The target is an SSI family serine proteinase inhibitor from Allokutzneria, and the sequence used here may represent just one domain of the protein. Its binding site spans several strands and their neighboring loops, mixing nonpolar patches with polar and charged side chains.

Target sequence: MLRNRLPGLVLTVGAVVFSLTPTPAVAETATGAPSVLALSVADEREGTPARRVTLTCDPTGGNHPFAGPACLQLAKVEGNFTRLNVGLDPHCTKEYAPRTVTAHGFWRGTRITHRATYANGCLAEARTDAVFRF

The starting design was a 73-residue minibinder: QTMREQAMEFMREFMRDVPADQQRRVARQFERMIPMMMEVIREEMRQSDAPPPEVMRQDMEVMMAYIRRQAQQ

Modelled complex:
Amino acid sequence: MLRNRLPGLVLTVGAVVFSLTPTPAVAETATGAPSVLALSVADEREGTPARRVTLTCDPTGGNHPFAGPACLQLAKVEGNFTRLNVGLDPHCTKEYAPRTVTAHGFWRGTRITHRATYANGCLAEARTDAVFRF
Amino acid sequence: QTMREQAMEFMREFMRDVPADQQRRVARQFERMIPMMMEVIREEMRQSDAPPPEVMRQDMEVMMAYIRRQAQQ
């Protein structure tokens, strides 16, 4: 039914790469490497499923409720999740209600794998700002 | 069957509405995005409580929105 589209597309990529690999187009593609991140938040002692969103950046998108702020905050730390609000000392209770956050995917083409557990949700939100607020 | 087959089907449906003078650019965006999104989805399926079809549908919609924005220059 659509037999000419996939073979032509594949052959076009191969043949077109030889004839259409002009330096500007290839360089522009390399500088536009996608950012796509699957993020999750789990409240470990509540017995509820982890909450998850998919975030894109440059351009901002996905089903993250605060995608814009999240992308900006990640850009400030160049996608290094361990550097989010690292110098902050928030005033939170000492309640132990552990919250675990995870991220995996790609930041501007670089693979990301991140996991951190905070003693409670106040600490998690303070230390990760909008990135894991969902 | 597979997330790759679902991504290719979404690509075919999306391309149906793309003007002919933009199809090459949109195809390049799919080529870049599909392998990254498939890796993201694969890892989510290992870790997620969400039903697999809902996870895949949401991630496909995110990919399509990303590509649509890139094509609208």
């Amino acid at each position: 039914m659509l037999r000419n589209r996939l073979p032509g597309l594949v052959l076009t990529v191969g043949a077109v790469v030889f004839s259409l690999t002009p330096t500007p187009a290839v360089a522009e593609t390399a500088t536009g490497a996608p950012s796509v991140l699957a993020l999750s938040v789990a409240d470990e002692r509540e017995g509820t499923p982890a909450r998850r969103v998919t975030l894109t950046c440059d351009p901002t998108g996905g089903n993250h409720p605060f995608a814009g702020p999240a992308c900006l905050q990640l850009a400030k730390v160049e996608g290094n999740f361990t550097r989010l609000n690292v110098g902050l000392d928030p005033h939170c209770t000492k309640e132990y209600a552990p919250r675990t956050v995870t991220a995996h995917g790609f930041w501007r083409g670089t693979r990301i794998t991140h996991r951190a557990t905070y003693a409670n949700g106040c600490l998690a939100e303070a230390r990760t700002d909008a990135v894991f607020r969902f | 069957q597979t997330m790759r087959e679902q991504a290719m089907e979404f690509m075919r449906e999306f391309m149906r509405d793309v003007p002919a003078d933009q199809q090459r650019r949109v195809a390049r965006q799919f080529e870049r995005m599909i392998p990254m999104m498939m890796e993201v989805i694969r890892e989510e399926m290992r870790q997620s409580d969400a039903p697999p079809p809902e996870v895949m549908r949401q991630d496909m919609e995110v990919m399509m929105a990303y590509i649509r924005r890139q094509a609208q220059q």

All structures here were modeled, and every effect on binding is a prediction drawn from them rather than a measurement.

The binder initially met the target through its second and third helices. Helix 2 lay across the target's Pro34, Val36, Ala38, His104, Phe106 and Arg111, while helix 3 covered Thr54 and the loop from Pro59 to Gly62. Each variant edited the binder and was compared with the parent sequence, meaning the best design up to that point.

With Tyr66→Val, in helix 3, predicted affinity fell. The tyrosine had rested against the target's Pro34 and Pro59. Valine kept Pro59 and picked up Thr56 and Gly61, but lost Pro34, and the binder's Met33 and Met37 came away from the target's Val36. A short, branched side chain probably could not span the two prolines as an aromatic ring did.

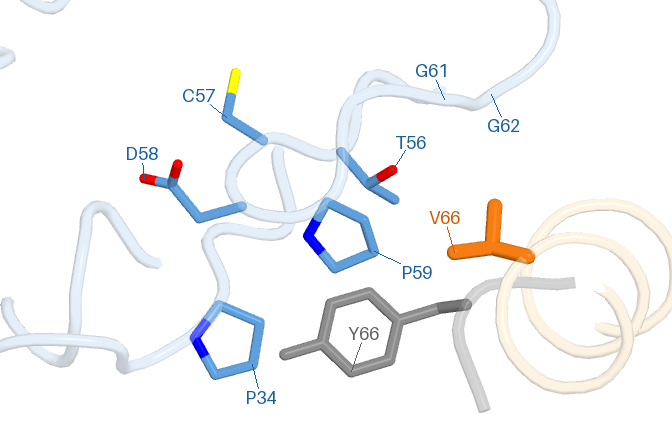
Tyr66→Val near the target's Pro34, Thr56, Pro59 and Gly61, with the old side chain in gray, the new one in orange and target residues in blue. Only one of the repeated predictions is pictured each time, with dashes for its possible hydrogen bonds; only those that persist from model to model count as bonds in the text.

The double edit Glu44→Asp/Gln58→Asp left predicted affinity about the same. In helix 2, Glu44 had sat against the target's Ala38, whereas the shorter aspartate hydrogen-bonded to the target's His104. In helix 3, Gln58 had only grazed the target's Asn63, and its replacement found no lasting partner. The binder adopted a different pose with no net benefit, so the parent sequence stayed.

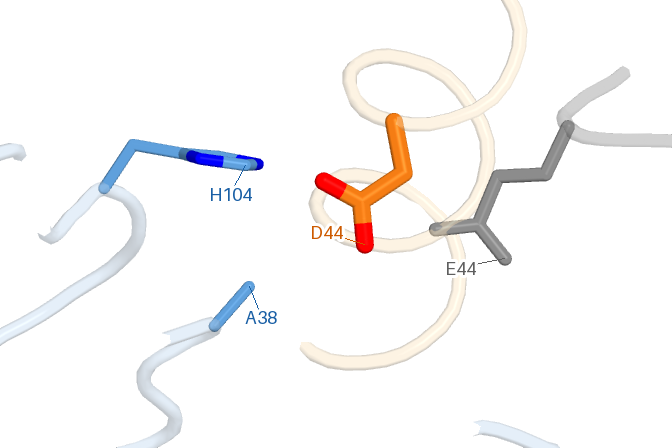
Glu44→Asp beside the target's Ala38 and His104, with the old binder laid onto the new pose.

Arg69→Tyr was predicted to be severely damaging. From helix 3, the arginine had lain along the target's Pro59 and donated a hydrogen bond to the backbone of Thr60. The variant could not be placed reliably on the target. Arginine's flexible stem and polar tip may serve this loop in a way that a rigid ring cannot.

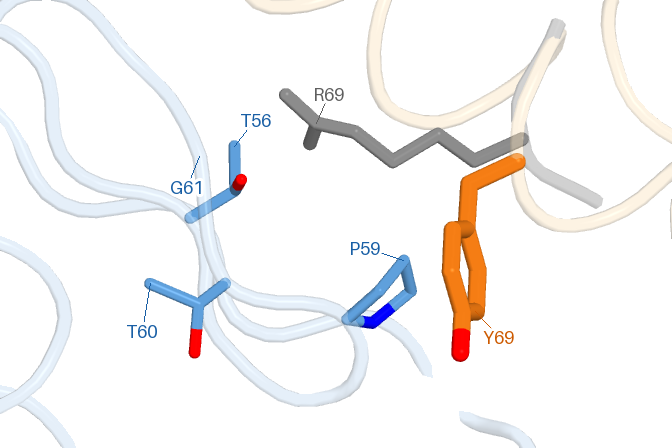
Arg69→Tyr near the target's Pro59 and Thr60, with the variant laid onto the earlier design's pose.

Met60→Phe/Val62→Phe, both in helix 3, was predicted to be tolerated. Position 60 had no regular target contact before or after. Val62 had nestled against the target's Thr54 and Gly62, but phenylalanine engaged neither. The pose shifted, breaking the hydrogen bond from the binder's Asp59 to Thr54, while the binder's Gln29 formed new ones to the target's Gly32 and Asp58. Gains and losses apparently balanced, and the edits were not kept.

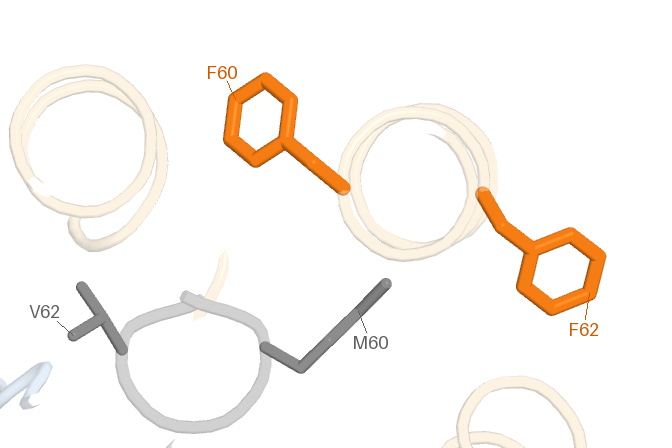
Met60→Phe/Val62→Phe, with the old binder laid onto the new pose and no target residue near enough to draw.

Predicted affinity dropped sharply with Glu44→Phe/Asp59→Phe. The binder gave up Glu44's contact with the target's Ala38 and the hydrogen bond from Asp59, in helix 3, to the target's Thr54. No convincing bound arrangement emerged. Two bulky rings may have been too much for this partly polar surface, though the pair did not reveal which was responsible.

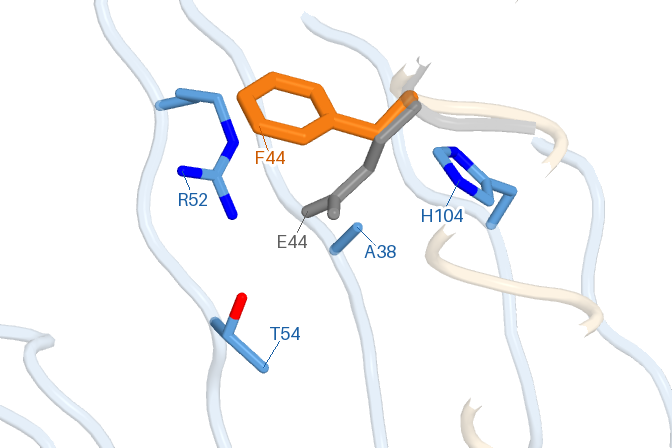
Glu44→Phe among the target's Ala38, Arg52, Thr54 and His104, with the variant laid onto the earlier design's pose.

For Asp59→Leu/Tyr66→Phe, predicted affinity decreased steeply, and the binder's placement became uncertain. Leucine's side chain cannot reproduce aspartate's hydrogen bond to the target's Thr54. Phenylalanine retained the kind of ring that had met the target's Pro34 and Pro59, but lacked the hydroxyl. Losing the Thr54 bond was a plausible cause, although neither edit was tested alone.

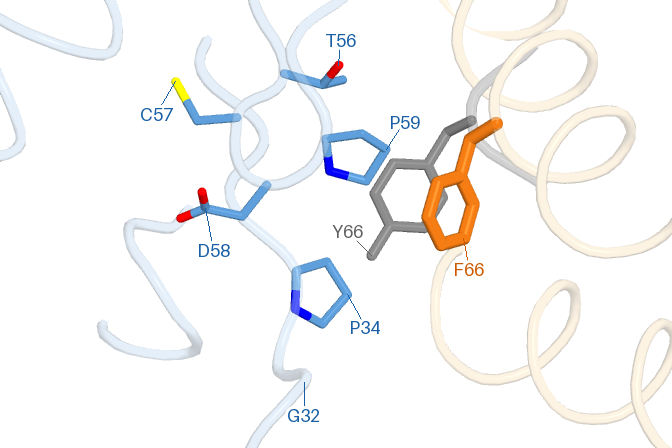
Tyr66→Phe near the target's Pro34, Asp58 and Pro59, with the variant laid onto the earlier design's pose.

Glu39→Tyr brought a large fall in predicted affinity. This helix 2 glutamate had leaned on the target's Phe106 and formed a salt bridge with Arg111. The tyrosine variant had no dependable pose, suggesting that an aromatic ring was a poor substitute for a negative charge beside that arginine.

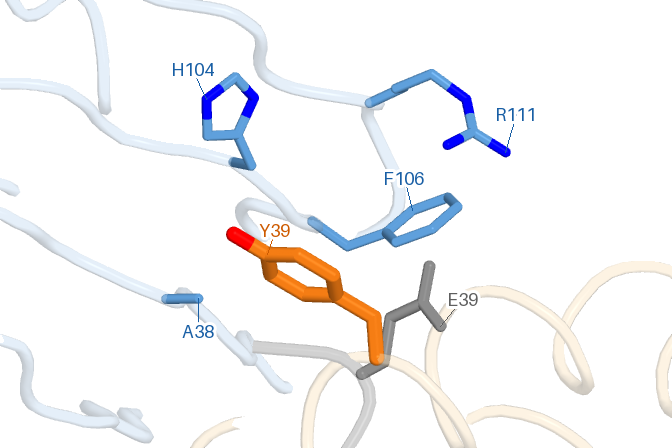
Glu39→Tyr near the target's His104, Phe106 and Arg111.

Predicted affinity also decreased with Met36→Leu, in helix 2. Leucine touched the same target residues as methionine, Pro34 and Phe106. Nearby, however, the binder's Met33 lost the target's Val36, and the binder's Val40 lost a backbone hydrogen bond to His104. The branched side chain may have seated the helix less comfortably than flexible methionine did.

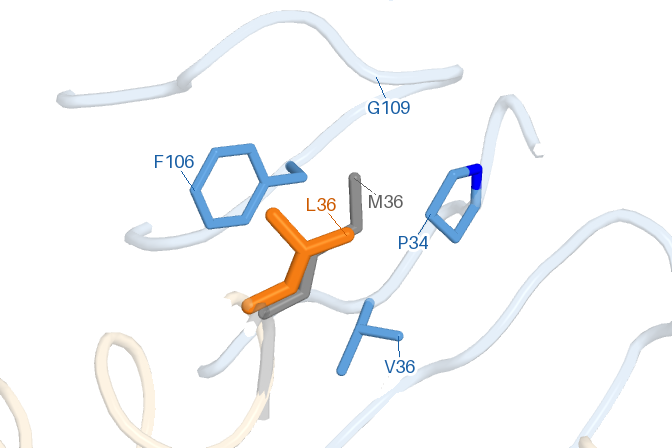
Met36→Leu among the target's Pro34, Val36, Phe106 and Gly109.

Asp59→His was predicted to be advantageous and was carried into the parent sequence. Histidine preserved the hydrogen bond to the target's Thr54 and added packing against Ala38. Its ring offers both a broad surface and hydrogen-bonding nitrogens, which may explain why it fared better than the variants carrying leucine or phenylalanine here. The backbone bond from the binder's Val40 to His104 disappeared again, so that bond was apparently dispensable.

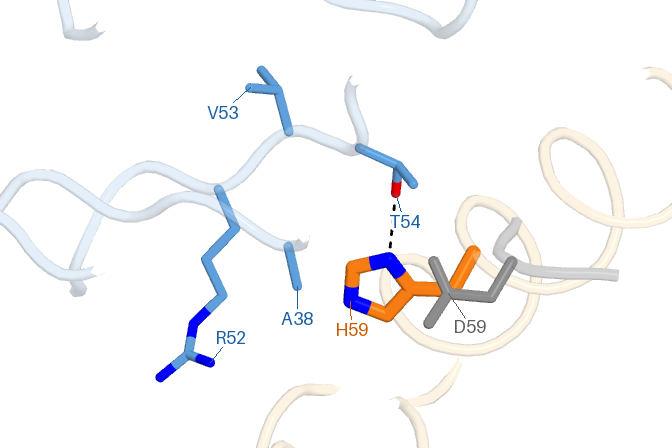
Asp59→His beside the target's Ala38, Arg52 and Thr54.

Glu31→Met, in helix 2, lowered predicted affinity substantially. Neither glutamate nor methionine held a consistent contact with the target, so the interface offered no explanation for the loss.

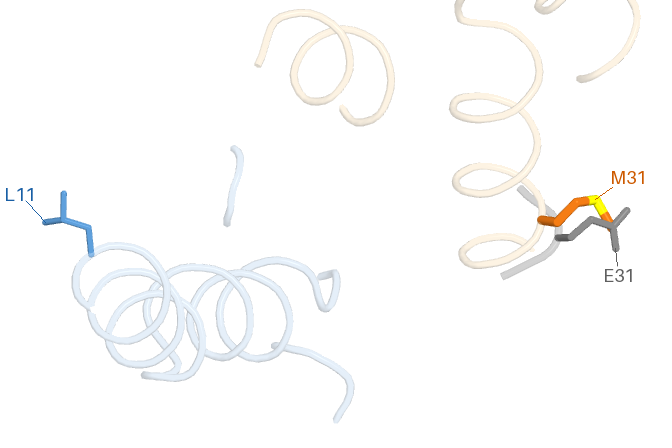
Glu31→Met with the target's Leu11.

With Glu39→Asn, predicted affinity fell a long way. Asparagine is polar, but it is shorter than glutamate and uncharged, so it could not recreate the salt bridge to the target's Arg111. The binder no longer settled into a credible pose, implying that polarity alone was not enough.

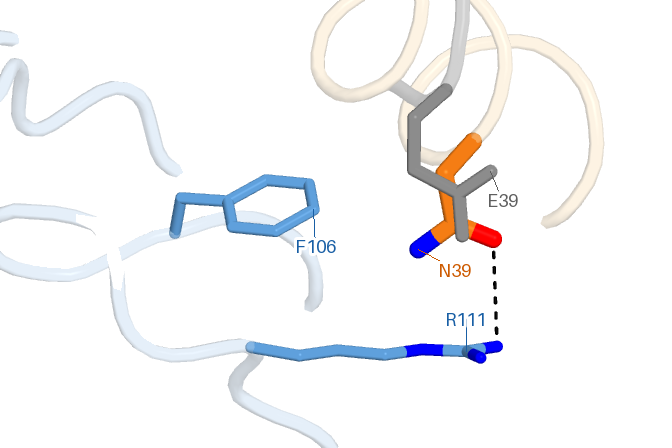
Glu39→Asn near the target's Phe106 and Arg111.

Glu39→Leu was likewise predicted to be highly damaging, again leaving the pose unresolved. Leucine might have suited the target's Phe106, but it offered no charge to Arg111. Aromatic, polar and aliphatic replacements had now all fared badly, pointing to the salt bridge as the likely requirement.

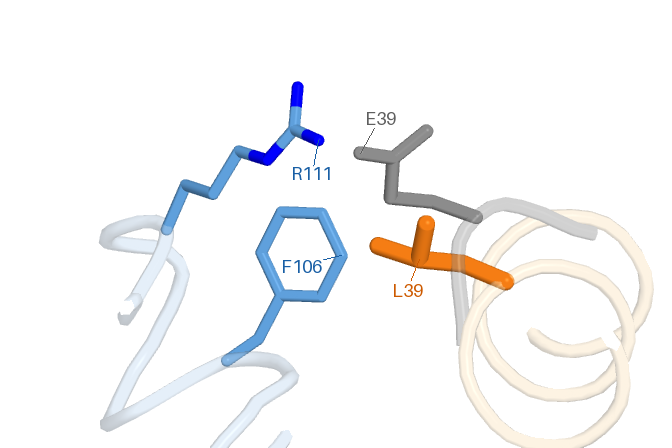
Glu39→Leu near the target's Phe106 and Arg111.

Predicted affinity decreased greatly with Pro51→Gln, in the loop between helices 2 and 3. The proline had rested on the target's Arg52, and glutamine kept no stable contact. Because proline restricts the backbone, the edit may also have loosened the turn that positions the two helices.

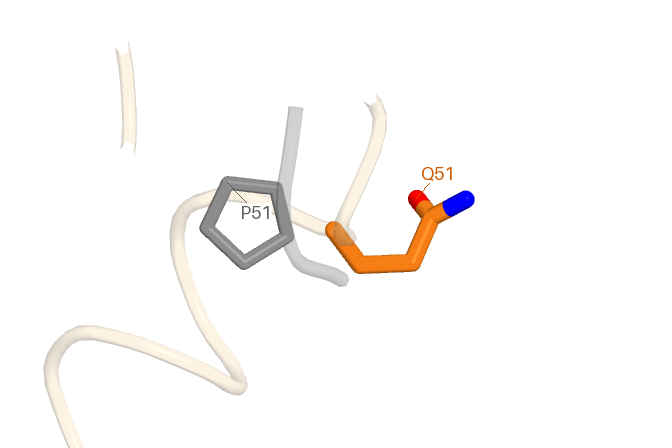
Pro51→Gln, with the old binder laid onto the new pose and no target residue within drawing range.

Glu31→Arg/Val62→Ile raised predicted affinity, and both edits joined the parent sequence. Arg31, like the glutamate before it, had no persistent target partner. Ile62 retained valine's contacts with the target's Thr54 and Gly62, and the binder's Val40 gained packing against the target's Val36. Isoleucine's extra carbon may have improved the fit, but the charge reversal at position 31 could also have contributed.

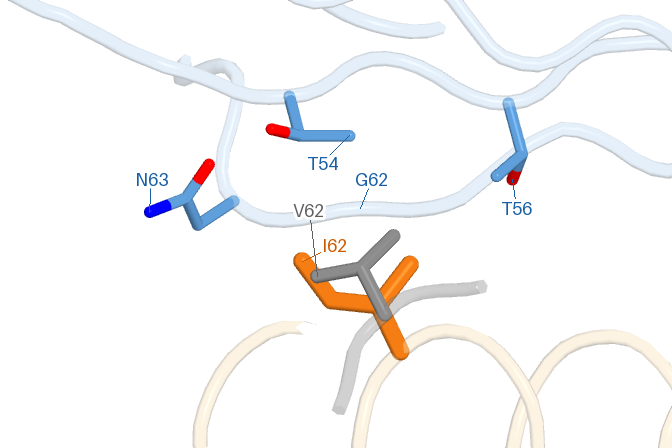
Val62→Ile among the target's Thr54, Thr56, Gly62 and Asn63.

Met37→Ala, in helix 2, was predicted to be tolerated. Alanine lost methionine's contact with the target's Val36, and the binder's Val40 withdrew from it too. Meanwhile, the binder's Tyr66 reached that valine and hydrogen-bonded to the target backbone at Ser35 and Cys57. That rearrangement may have compensated, but with no clear gain, methionine remained.

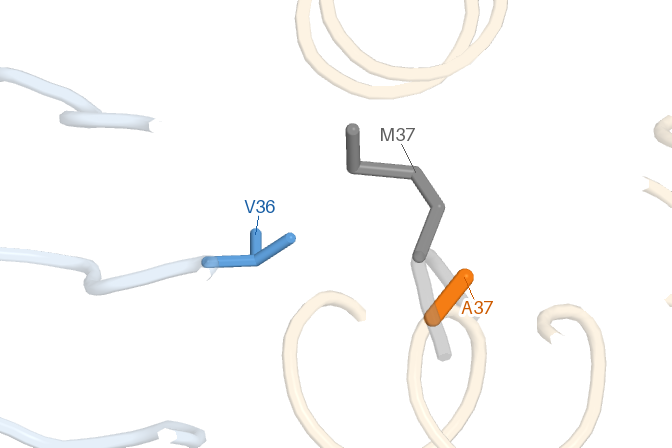
Met37→Ala beside the target's Val36.

A steep decrease in predicted affinity followed Asp49→Met, in the loop between helices 2 and 3. The aspartate had only brushed the target's Pro49, yet the variant had no well-defined pose. So slight a contact hardly explained the result. Aspartate often stabilizes turns, and the loop's shape may have depended on it.

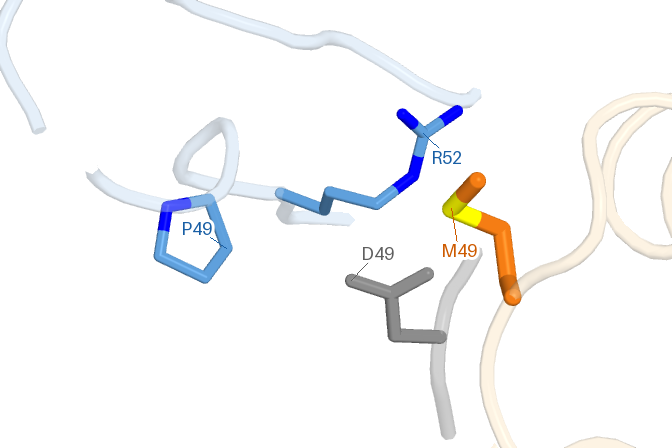
Asp49→Met near the target's Pro49 and Arg52, with the variant laid onto the earlier design's pose.

Predicted affinity rose with Gln29→Met, which became part of the parent sequence. In this comparison, neither side chain at this helix 2 position maintained contact with the target. An indirect effect on the binder's own structure was possible, but the contacts did not account for the gain.

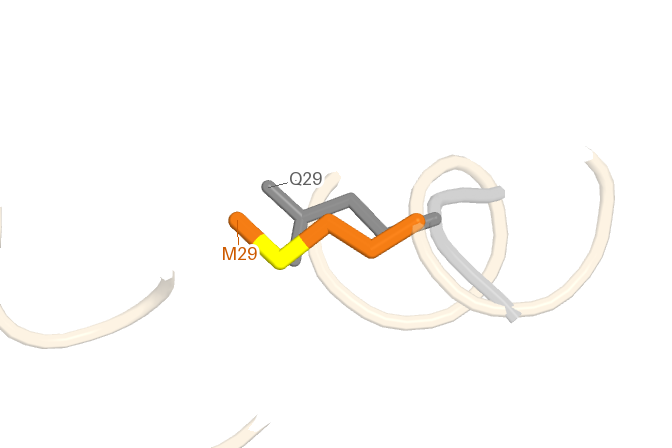
Gln29→Met, with the old binder laid onto the new pose and no target residue close enough to show.

Gln70→Ala, near the end of helix 3, made little difference to predicted affinity and was not retained. Alanine still touched the target's Pro59, and the binder's Arg32 added a contact with the target's Ala33. Glutamine's amide therefore seemed to contribute little.

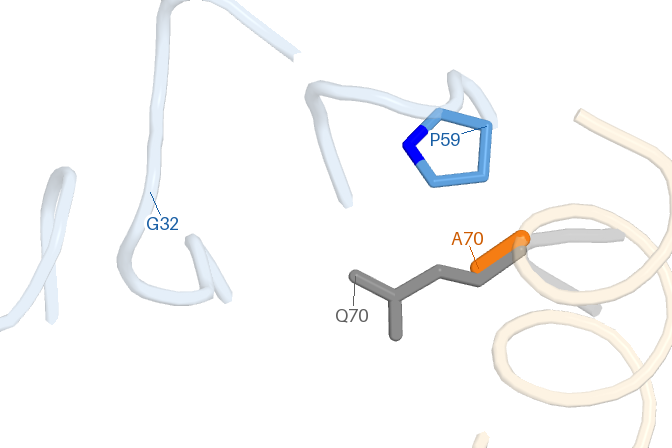
Gln70→Ala near the target's Gly32 and Pro59.

With Gln47→Met, in helix 2, predicted affinity decreased. Glutamine had made only glancing contact with the target's Arg52 and His104. The variant packed against His104 and formed a backbone hydrogen bond to Arg52, so the contacts alone did not explain the decline. A greasy side chain may simply have been less suited to these polar neighbors.

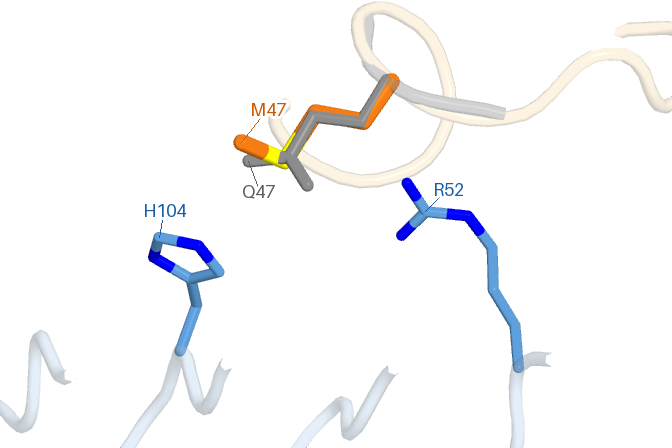
Gln47→Met beside the target's Arg52 and His104.

The best design overall carried Gln29→Met/Glu31→Arg/Asp59→His/Val62→Ile. Its predicted affinity was far above that of the starting design, and its interface was modeled with confidence.

Final sequence: QTMREQAMEFMREFMRDVPADQQRRVARMFRRMIPMMMEVIREEMRQSDAPPPEVMRQHMEIMMAYIRRQAQQ

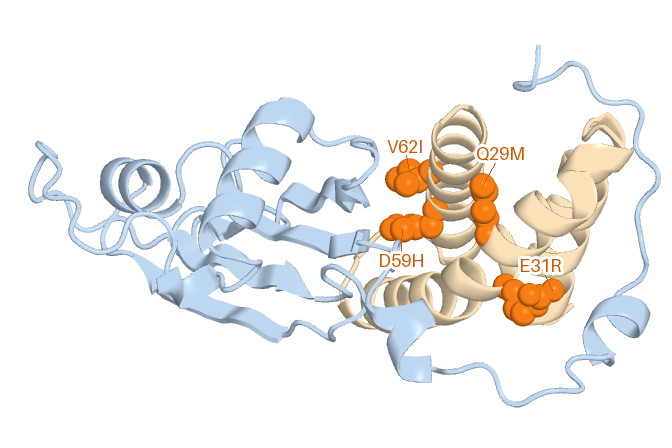
The whole final complex, with the target in pale blue, the binder in pale orange and side chains that differ from the start as orange spheres.

Along helix 2, the predictions favor a nonpolar face backed by polar contacts. The binder's Met33, Met36, Met37 and Val40 covered the target's Pro34, Val36 and Phe106, with methionine preferred over leucine at position 36. The clearest preference was for glutamate at binder position 39, opposite the target's Arg111. In the final model, the binder's Arg32 also bonded to the backbone of the target's Gly32, Glu43 rested on the target's His104, and Glu44 engaged both His104 and Arg52.

Along helix 3, the predictions favor histidine at position 59, where it can both pack against and hydrogen-bond to the target's Thr54. Isoleucine fit beside it at position 62, though its benefit was never separated from that of Arg31. The target's Pro59 loop appeared best served by the binder's Tyr66 and Arg69, which combined packing with hydrogen bonds to the target backbone. Positions 37 and 70 accepted alanine.

The predictions argue against removing the charge at binder position 39, shrinking Tyr66 to valine, putting tyrosine at position 69, or disturbing Asp49 and Pro51 in the connecting loop. They also discourage adding hydrophobic side chains indiscriminately: methionine was favored at position 29 but disfavored at 31, 47 and 49, and variants with leucine or phenylalanine at 59 fared poorly.